A lone tryptophan is the most distinctive residue of this site. It belongs to a Bys1 family protein from Hypocreales, the target of the minibinder design followed here, and the sequence shown may be one domain of that protein.

Target sequence: MFNKTSILAVGAALVNLASAIGHAKITNSCAFNVTAWSVGSNTAGPYLLTADGGTYDEVLTKDPTTGGRSLKITLEEDGLYNGKAQTNYAYTLDGDKVWYDLSNVFGDPFKGHKLVVASDNPACPSIVLDDGVPTGKNHVKTCESNSSVTLTLCAK

Starting design: MVTVKLDLLANEAVEFEVDGIIFAIQPDSIPNMVNVRVKDSKEPIAPEAVTVLLAEGEEFELAGKKLKIKKVTIEKSEDSKIATIEIEELK

Here is the predicted structure of the unmutated complex.
Amino acid sequence: MFNKTSILAVGAALVNLASAIGHAKITNSCAFNVTAWSVGSNTAGPYLLTADGGTYDEVLTKDPTTGGRSLKITLEEDGLYNGKAQTNYAYTLDGDKVWYDLSNVFGDPFKGHKLVVASDNPACPSIVLDDGVPTGKNHVKTCESNSSVTLTLCAK
Amino acid sequence: MVTVKLDLLANEAVEFEVDGIIFAIQPDSIPNMVNVRVKDSKEPIAPEAVTVLLAEGEEFELAGKKLKIKKVTIEKSEDSKIATIEIEELK
Repeated sequence: MFNKTSILAVGAALVNLASAIGHAKITNSCAFNVTAWSVGSNTAGPYLLTADGGTYDEVLTKDPTTGGRSLKITLEEDGLYNGKAQTNYAYTLDGDKVWYDLSNVFGDPFKGHKLVVASDNPACPSIVLDDGVPTGKNHVKTCESNSSVTLTLCAK
Repeated sequence: MVTVKLDLLANEAVEFEVDGIIFAIQPDSIPNMVNVRVKDSKEPIAPEAVTVLLAEGEEFELAGKKLKIKKVTIEKSEDSKIATIEIEELK
């Protein structure tokens, strides 16, 4: 006869470990579809983020080569491989901290649209690009790695 | 051999040329990566863009050209991090 009490104790310990890691998320609030990839030592995707609420979600991962991942977003379905303009939402996971950043490469695909990186954790600083174009050089933010941090495309 | 100076903290691309083909290189949000694309090509050859580890010895291919990062020298100041990158074409 197996002991039911021992199973419950194990379950409690596993729940605590799972709650210690946050997520990197994208919400597409634009009126048009976009395509995303998760890039690090490998490339995952393409992921279609449909207009008016399409989402992407991954658990924060310490990539073996880069320490984090770049979530690359293009307007074009195969834009990553065709040299199209990208918005890159990148993070690096280091111990109990996540470092996150927002940049554009090869142009500004969301020019004229607001981009916001924010967390449900109020201690996490936001990144706000009112016109979808990064300015300045000091834009990396950091927070506890148990926080989830979401990029909203075409934020209000 | 081509030498490119890239501010790793900036959001701007720098152009370079190999065999009449114009490429653009730009820092990635991941600190040890750069993005390279074909800026001008009459006959596009896929892939036209790649994300590359910014490290000596790293090889990549674009527009039918095999390229290698031969040397990286980084000069750091309070508000800039300038990489001088030597890129060579492999035969």

The tryptophan is W99, which sits on a strand beside Y100 and D101, with Y91 also at the site. Around this aromatic patch the target offers a different chemistry: the lysines K72 and K137 carry positive charge, V105 and F106 give a greasy edge, and Y81 and G83 lie at another border of the site. Structures and outcomes alike are computed here, and no binding has been measured.

The starting design, the first reference, meets this surface with strands and loops. On the binder, D7 forms a salt bridge with target K137, and D28 forms one with K72. Binder N35 hydrogen-bonds to K72 and rests against V105 and F106. The side chain of Q26 hydrogen-bonds to the backbone of N104 and F106, while that of R37 does the same at G83. Binder I30 and M33 add greasy contact around T66, and E48 pairs with Y81, backbone to backbone.

## Mutant 1: R37→K + P47→R

The double mutant R37→K + P47→R is predicted to strengthen binding, and it becomes the reference. Position 37 is on the binder's fourth strand. There, lysine keeps what arginine had: a side-chain hydrogen bond to the backbone of G83 and contact with G83 and F106. Position 47 is in a loop, where proline only grazes Y81 and arginine makes fuller contact with it. The longer side chain plausibly helps by covering more of the tyrosine, but the mutations come together, so neither can be credited alone.

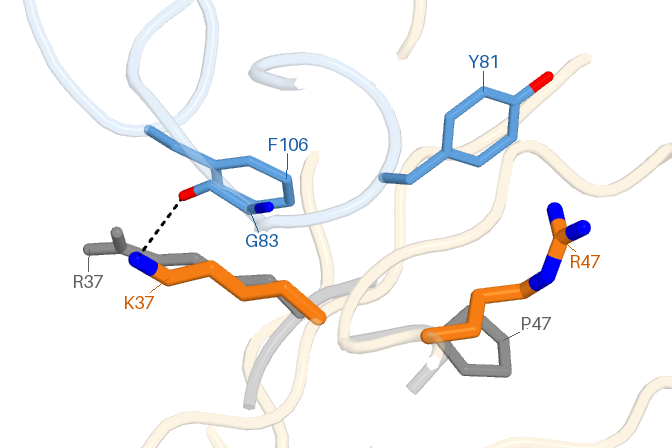
Close-up of R37→K + P47→R, with the old side chains in gray, the new ones in orange and target residues Y81, G83 and F106 in blue. Only one of the repeated predictions is pictured each time, with dashes for its possible hydrogen bonds; the discussion ignores those that don't recur across predictions.

## Mutant 2: L9→E + Q26→R

L9→E + Q26→R is predicted to weaken binding severely, so the reference stays. In the reference, L9 sits in a loop and lightly touches K137 and N138. Q26, on the third strand, hydrogen-bonds to the backbone of N104 and F106 and rests against V105. The model gives no reliable placement for the mutant, so its new contacts are unknown. One inference is that arginine, longer than glutamine and charged, fits poorly beside V105 and F106. The pair does not show which mutation does the harm.

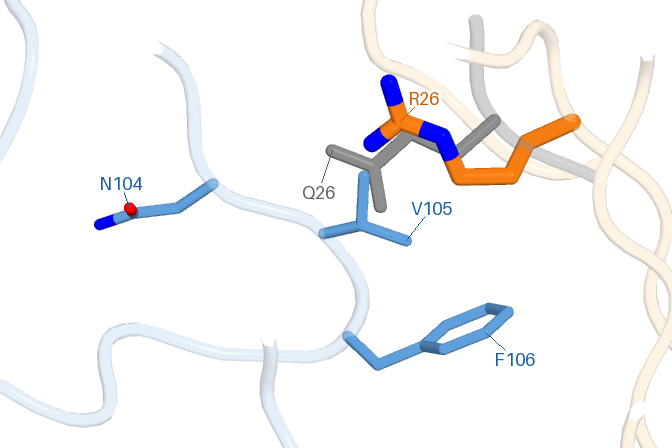
Close-up of Q26→R, with target residues N104, V105 and F106.

## Mutant 3: L9→R + K37→S

With L9→R + K37→S, the complex is predicted to be strongly destabilized, and the reference is kept. Position 9 lies near K137, so an arginine there may bring like charges together. Position 37 loses a long, charged side chain that hydrogen-bonds to the backbone of G83 and touches F106, and serine is much shorter. Either change could matter, but the mutant's pose is too uncertain to read contacts from, and the mutations are not separated.

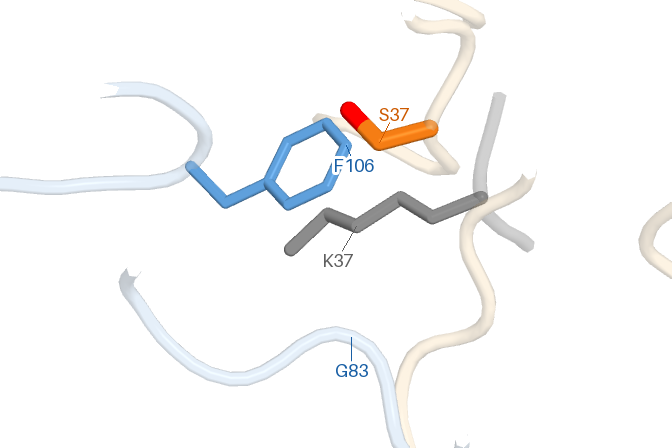
Close-up of K37→S, with target residues G83 and F106.

## Mutant 4: D7→F + N35→L

D7→F + N35→L is a far poorer predicted binder than the reference, which is retained. Both positions face lysines. D7, on the first strand, has a salt bridge with K137, and N35, on the fourth, hydrogen-bonds to K72 while touching V105 and F106. Phenylalanine carries no charge to offer K137, and leucine has no polar group to offer K72. That loss of polar partners is a reasonable inference, though the mutant's own interface is not resolved and the blame cannot be divided.

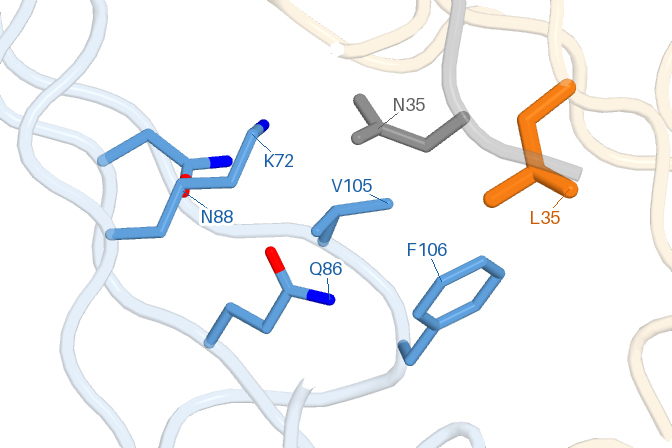
Close-up of N35→L, with target residues K72, Q86, N88, V105 and F106.

## Mutant 5: K37→N + A49→F

Computed to be highly unfavorable, K37→N + A49→F leaves the reference unchanged. A49 is on the fifth strand, where its backbone pairs with the backbone of Y81. Phenylalanine is far bulkier than alanine and may crowd this close pairing. At position 37, asparagine stays polar but is shorter than the lysine that reaches G83 and F106. No dependable pose emerges, so these remain possibilities, and the two mutations share the result.

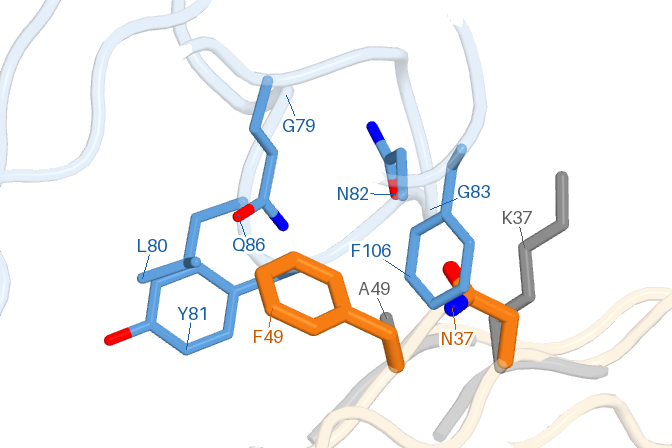
Close-up of K37→N + A49→F, the mutant laid onto the earlier design's pose, with target residues G79, L80, Y81, N82, G83, Q86 and F106.

## Mutant 6: N35→K

The single mutation N35→K is predicted to diminish binding greatly, and the reference stands. Here the effect belongs to one position. The reference asparagine hydrogen-bonds to K72 of the target and touches V105 and F106. Lysine at this point would set a positive charge near another positive charge, so repulsion is the likeliest reason. The model does not settle on a placement for the new side chain, so the contacts that replace the old ones are not known.

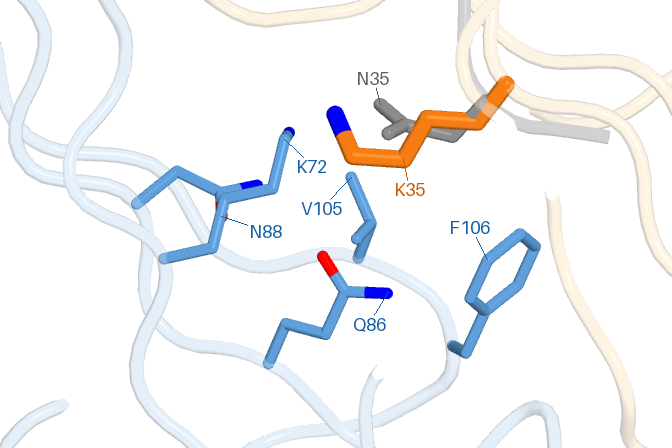
Close-up of N35→K, with target residues K72, Q86, N88, V105 and F106.

## Mutant 7: N35→R + D79→S

N35→R + D79→S is predicted to weaken binding by a wide margin; the reference does not change. Arginine at position 35 again puts positive charge near K72, which fits the result of N35→K. D79 is in a loop, and its backbone, not its side chain, hydrogen-bonds to K137. Serine need not remove that bond, but it does remove a negative charge from the neighborhood of a lysine. Without a trustworthy pose, the share of each mutation stays open.

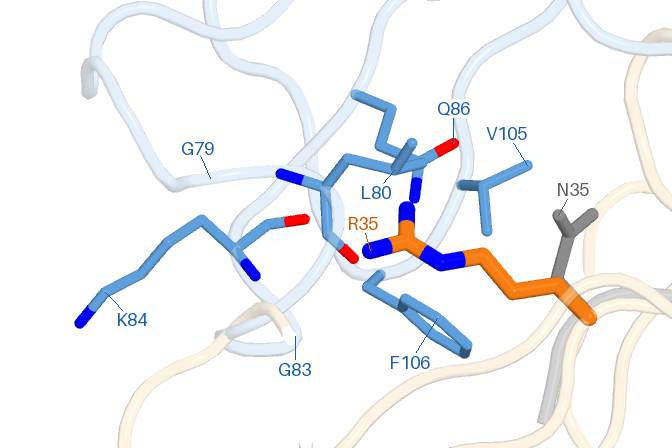
Close-up of N35→R, the mutant laid onto the earlier design's pose, with target residues G79, L80, G83, K84, Q86, V105 and F106.

## Mutant 8: Q26→I + K37→T

For Q26→I + K37→T the computed outcome is strongly unfavorable, and the reference holds. The glutamine side chain bonds to the backbone of N104 and F106, and the lysine side chain to that of G83. Isoleucine is greasy and cannot replace a side-chain hydrogen bond, whereas threonine is polar but much shorter than lysine. Lost polar contact is therefore a sensible inference, but the predicted structure is too unsure to confirm it or to tell the mutations apart.

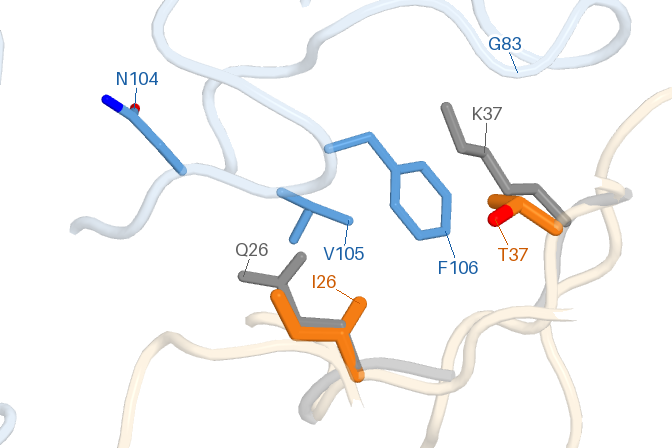
Close-up of Q26→I + K37→T, the mutant laid onto the earlier design's pose, with target residues G83, N104, V105 and F106.

## Mutant 9: N11→T

N11→T is predicted to destabilize the complex greatly, so the reference remains. N11 sits in a loop, and its side chain hydrogen-bonds to the backbone of N104. Threonine is also polar, but its side chain is shorter, and at this position it makes no lasting contact with the target. The lost bond may contribute. It seems a small change for so large a drop, however, and the contacts do not fully explain the outcome.

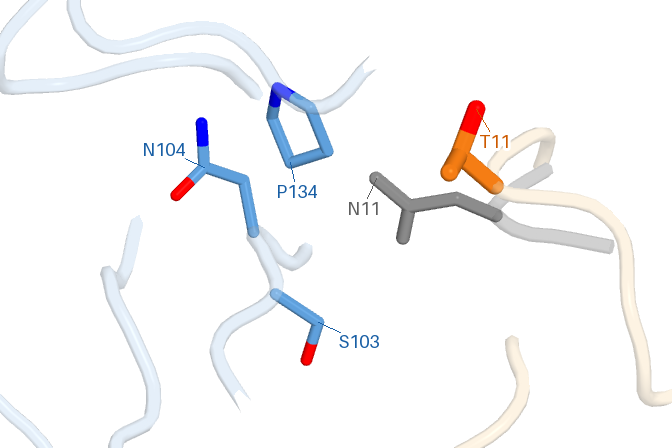
Close-up of N11→T, with target residues S103, N104 and P134.

## Mutant 10: I30→N + N35→K

The pair I30→N + N35→K is a much poorer predicted binder, and the reference is not replaced. In the reference, I30 lies in a loop and makes light contact with S70, A90, Y91 and T92. Asparagine would put a polar side chain where a greasy one meets the aromatic side of the site. Yet N35→K alone already has a severe predicted cost, so this mutant says little about I30. Its contacts cannot be read with any assurance.

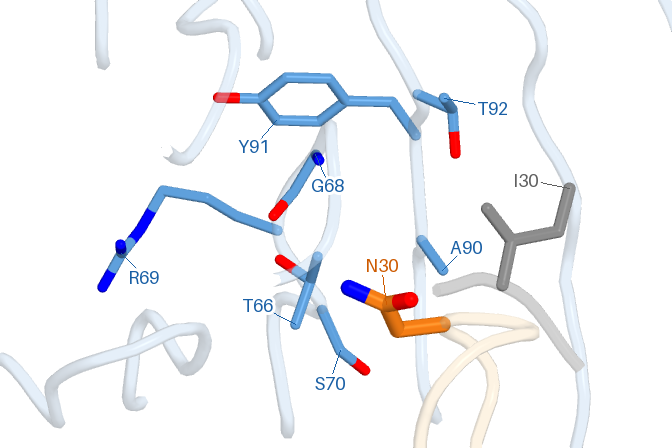
Close-up of I30→N, the mutant laid onto the earlier design's pose, with target residues T66, G68, R69, S70, A90, Y91 and T92.

## Mutant 11: N35→F + R47→Y

N35→F + R47→Y is predicted to diminish binding heavily, which leaves the reference in place. Phenylalanine could in principle suit V105 and F106, but it cannot hydrogen-bond to K72 through its side chain as asparagine does. At position 47, tyrosine replaces the arginine that touches Y81. The lost polar link to K72 is the simpler inference, offered with caution because the mutations are joined and the modelled interface is unreliable.

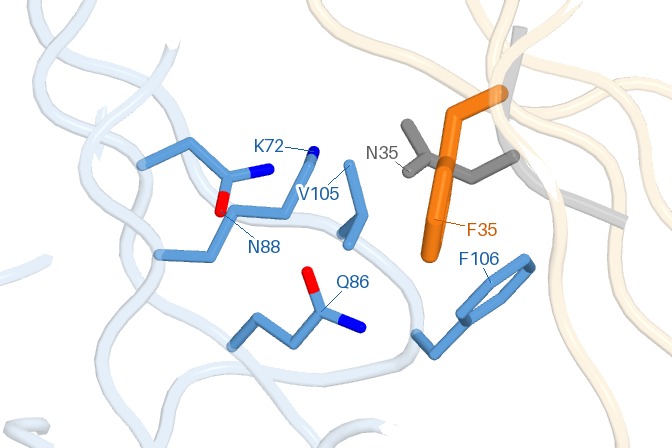
Close-up of N35→F, with target residues K72, Q86, N88, V105 and F106.

## Mutant 12: Q26→E

Q26→E is predicted to weaken binding, though not drastically, and the reference is kept. This mutation stands alone, and its contacts can be read. Glutamate still touches V105 and F106, and its side chain still hydrogen-bonds to the backbone of F106, but the bond to the backbone of N104 is gone. Glutamate is close to glutamine in size but carries a negative charge, so the likely cost is a less suitable polar match at this spot.

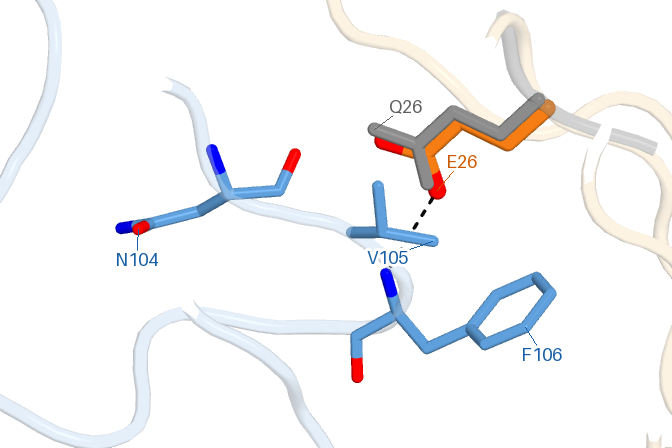
Close-up of Q26→E, with target residues N104, V105 and F106.

## Mutant 13: L9→D + A24→K

L9→D + A24→K is computed to be favorable, and it becomes the new reference. In the loop, leucine only skims K137 and N138, while aspartate makes firmer contact with K137. Opposite charges offer a natural reason. A24 is on the third strand and lightly touches F106, as does the lysine that replaces it. The visible gain is thus at position 9, but the mutations arrive together and the credit stays shared.

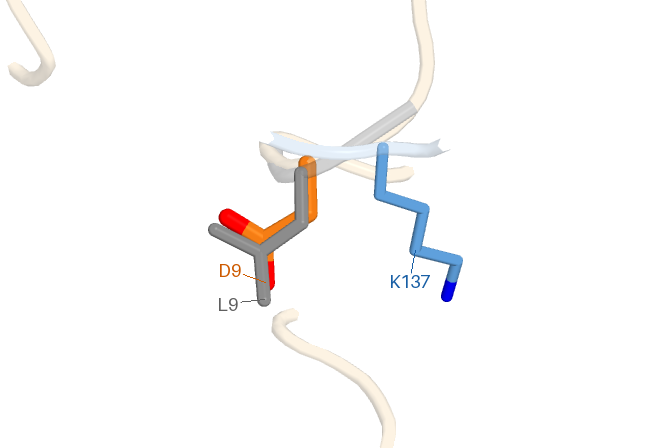
Close-up of L9→D, with target residue K137.

## Mutant 14: K24→E

K24→E is predicted to destabilize the complex severely, and the reference is unchanged. The mutation reverses a charge, yet the slight contact with F106 is the same before and after. The differences appear elsewhere: binder D28 loses its hydrogen bonds to S70 and N88, and S29 loses its bond to S103. Those losses agree with weaker predicted binding, but the contacts do not show how a change at position 24 causes them.

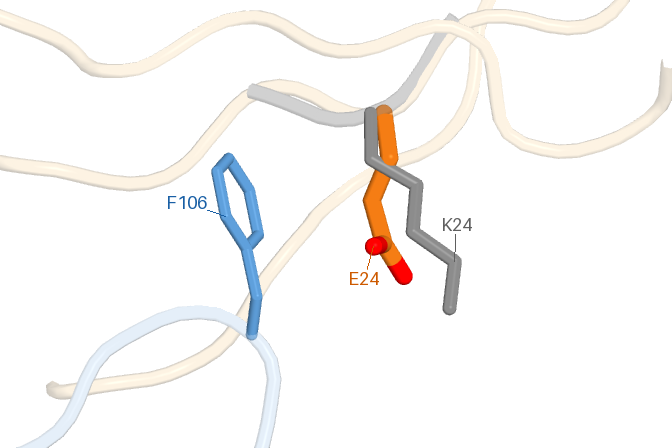
Close-up of K24→E, with target residue F106.

## Mutant 15: P31→I

P31→I is predicted to boost binding by a large margin, and it becomes the reference. P31 lies in the loop beside I30 and has no lasting contact with the target. Isoleucine there touches T66, G68, R69, S70 and A90. A larger greasy side chain that covers more of the surface is the probable reason.

Other contacts shift too. The backbone of D9 now pairs with that of N138, S29 bonds to D101 instead of S103, and I30 gains Y91 while leaving G68. N11 no longer bonds to N104, so that bond is not essential to a strong prediction.

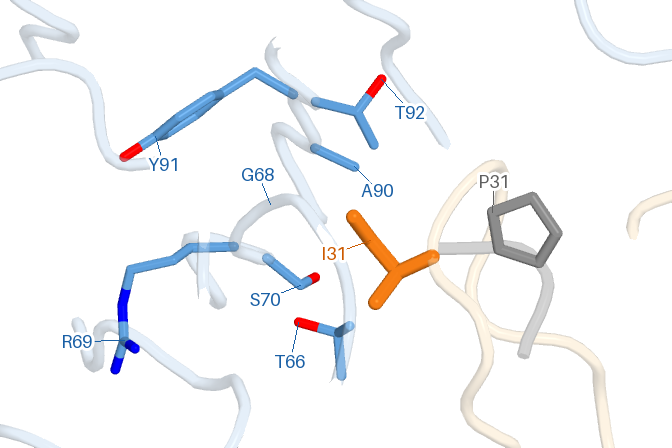
Close-up of P31→I, with target residues T66, G68, R69, S70, A90, Y91 and T92.

## Mutant 16: A46→F

A46→F is predicted to leave binding essentially unchanged, and the reference stays. Alanine, in a loop, just brushes N82, and phenylalanine finds no stable partner on the target. A large aromatic side chain brings little if it has nothing to cover, which fits the flat outcome. The hydrogen bond from N11 to the backbone of N104 returns, without a clear predicted benefit.

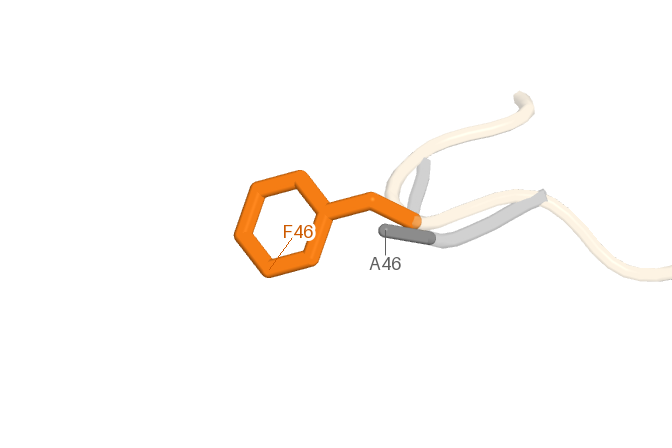
Close-up of A46→F, with no target residue close enough to be drawn.

## Mutant 17: D9→A + N35→T

D9→A + N35→T is a poorer predicted binder, and the reference is retained. Threonine still touches V105 and F106 but no longer hydrogen-bonds to K72. At position 9, the backbone pairing with N138 survives, while the acidic side chain near K137 is gone. Lost polar and charged partners offer a fair inference, with no way to divide it between the mutations. N11 regains its bond to N104 and Q26 touches F106, but I31 loses A90.

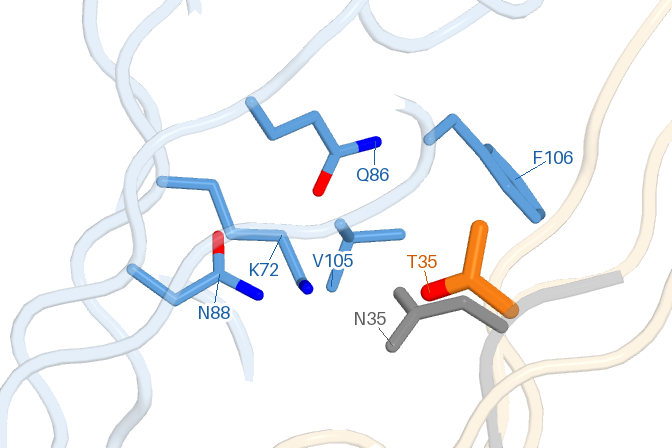
Close-up of N35→T, with target residues K72, Q86, N88, V105 and F106.

## The best design and what the target wants

The best design overall is the P31→I mutant, which also carries R37→K, P47→R, L9→D and A24→K. It is a far better predicted binder than the starting design.

Final design: MVTVKLDLDANEAVEFEVDGIIFKIQPDSIINMVNVKVKDSKEPIAREAVTVLLAEGEEFELAGKKLKIKKVTIEKSEDSKIATIEIEELK

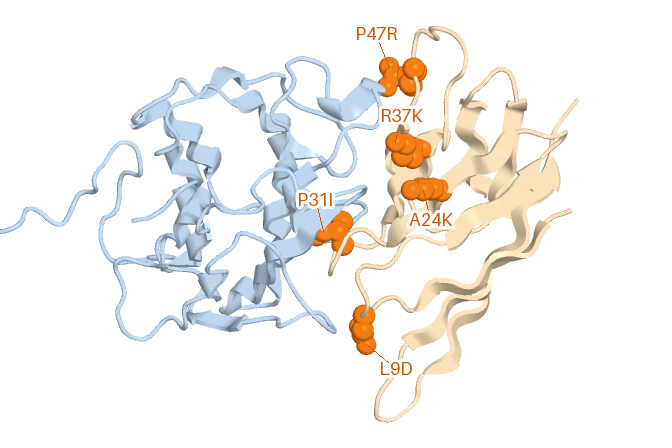
The whole final complex, with the target in pale blue, the binder in pale orange and the side chains that differ from the start as orange spheres.

The predictions favor a binder that answers each part of this site in kind. Near the aromatic patch and its neighboring strand, they favor greasy side chains at positions 30 and 31. I31 has the clearest support, since P31→I is tested alone; in the final model I30 reaches Y91, W99 and Y100.

Near the lysines, they favor acidic or neutral polar side chains. D7 and D28 form salt bridges with K137 and K72, and an acid at position 9 looks useful near K137, although it is never tested alone. Position 35 is the most demanding: asparagine outperforms every replacement tried. Lysine fails there by itself, and arginine, leucine, phenylalanine and threonine all appear in weaker pairs. Positive charge is best kept away from K72.

Along the V105 and F106 edge, a neutral polar glutamine suits position 26. Glutamate alone is somewhat worse, and arginine and isoleucine occur only in failed pairs. Position 37 seems to want a long, positively charged side chain that can reach the backbone of G83, since the shorter serine, asparagine and threonine all sit in failed pairs. Arginine at 47 goes with contact to Y81, and the small alanine at 49 is best left in place, although neither is tested alone.

Some cautions rest on outcomes more than on mechanism. Glutamate at position 24 and threonine at position 11 are best avoided, even though the contacts explain neither fully. Added bulk is no help in itself: phenylalanine at position 46 touches nothing and gains nothing, whereas isoleucine at position 31 has a surface to cover.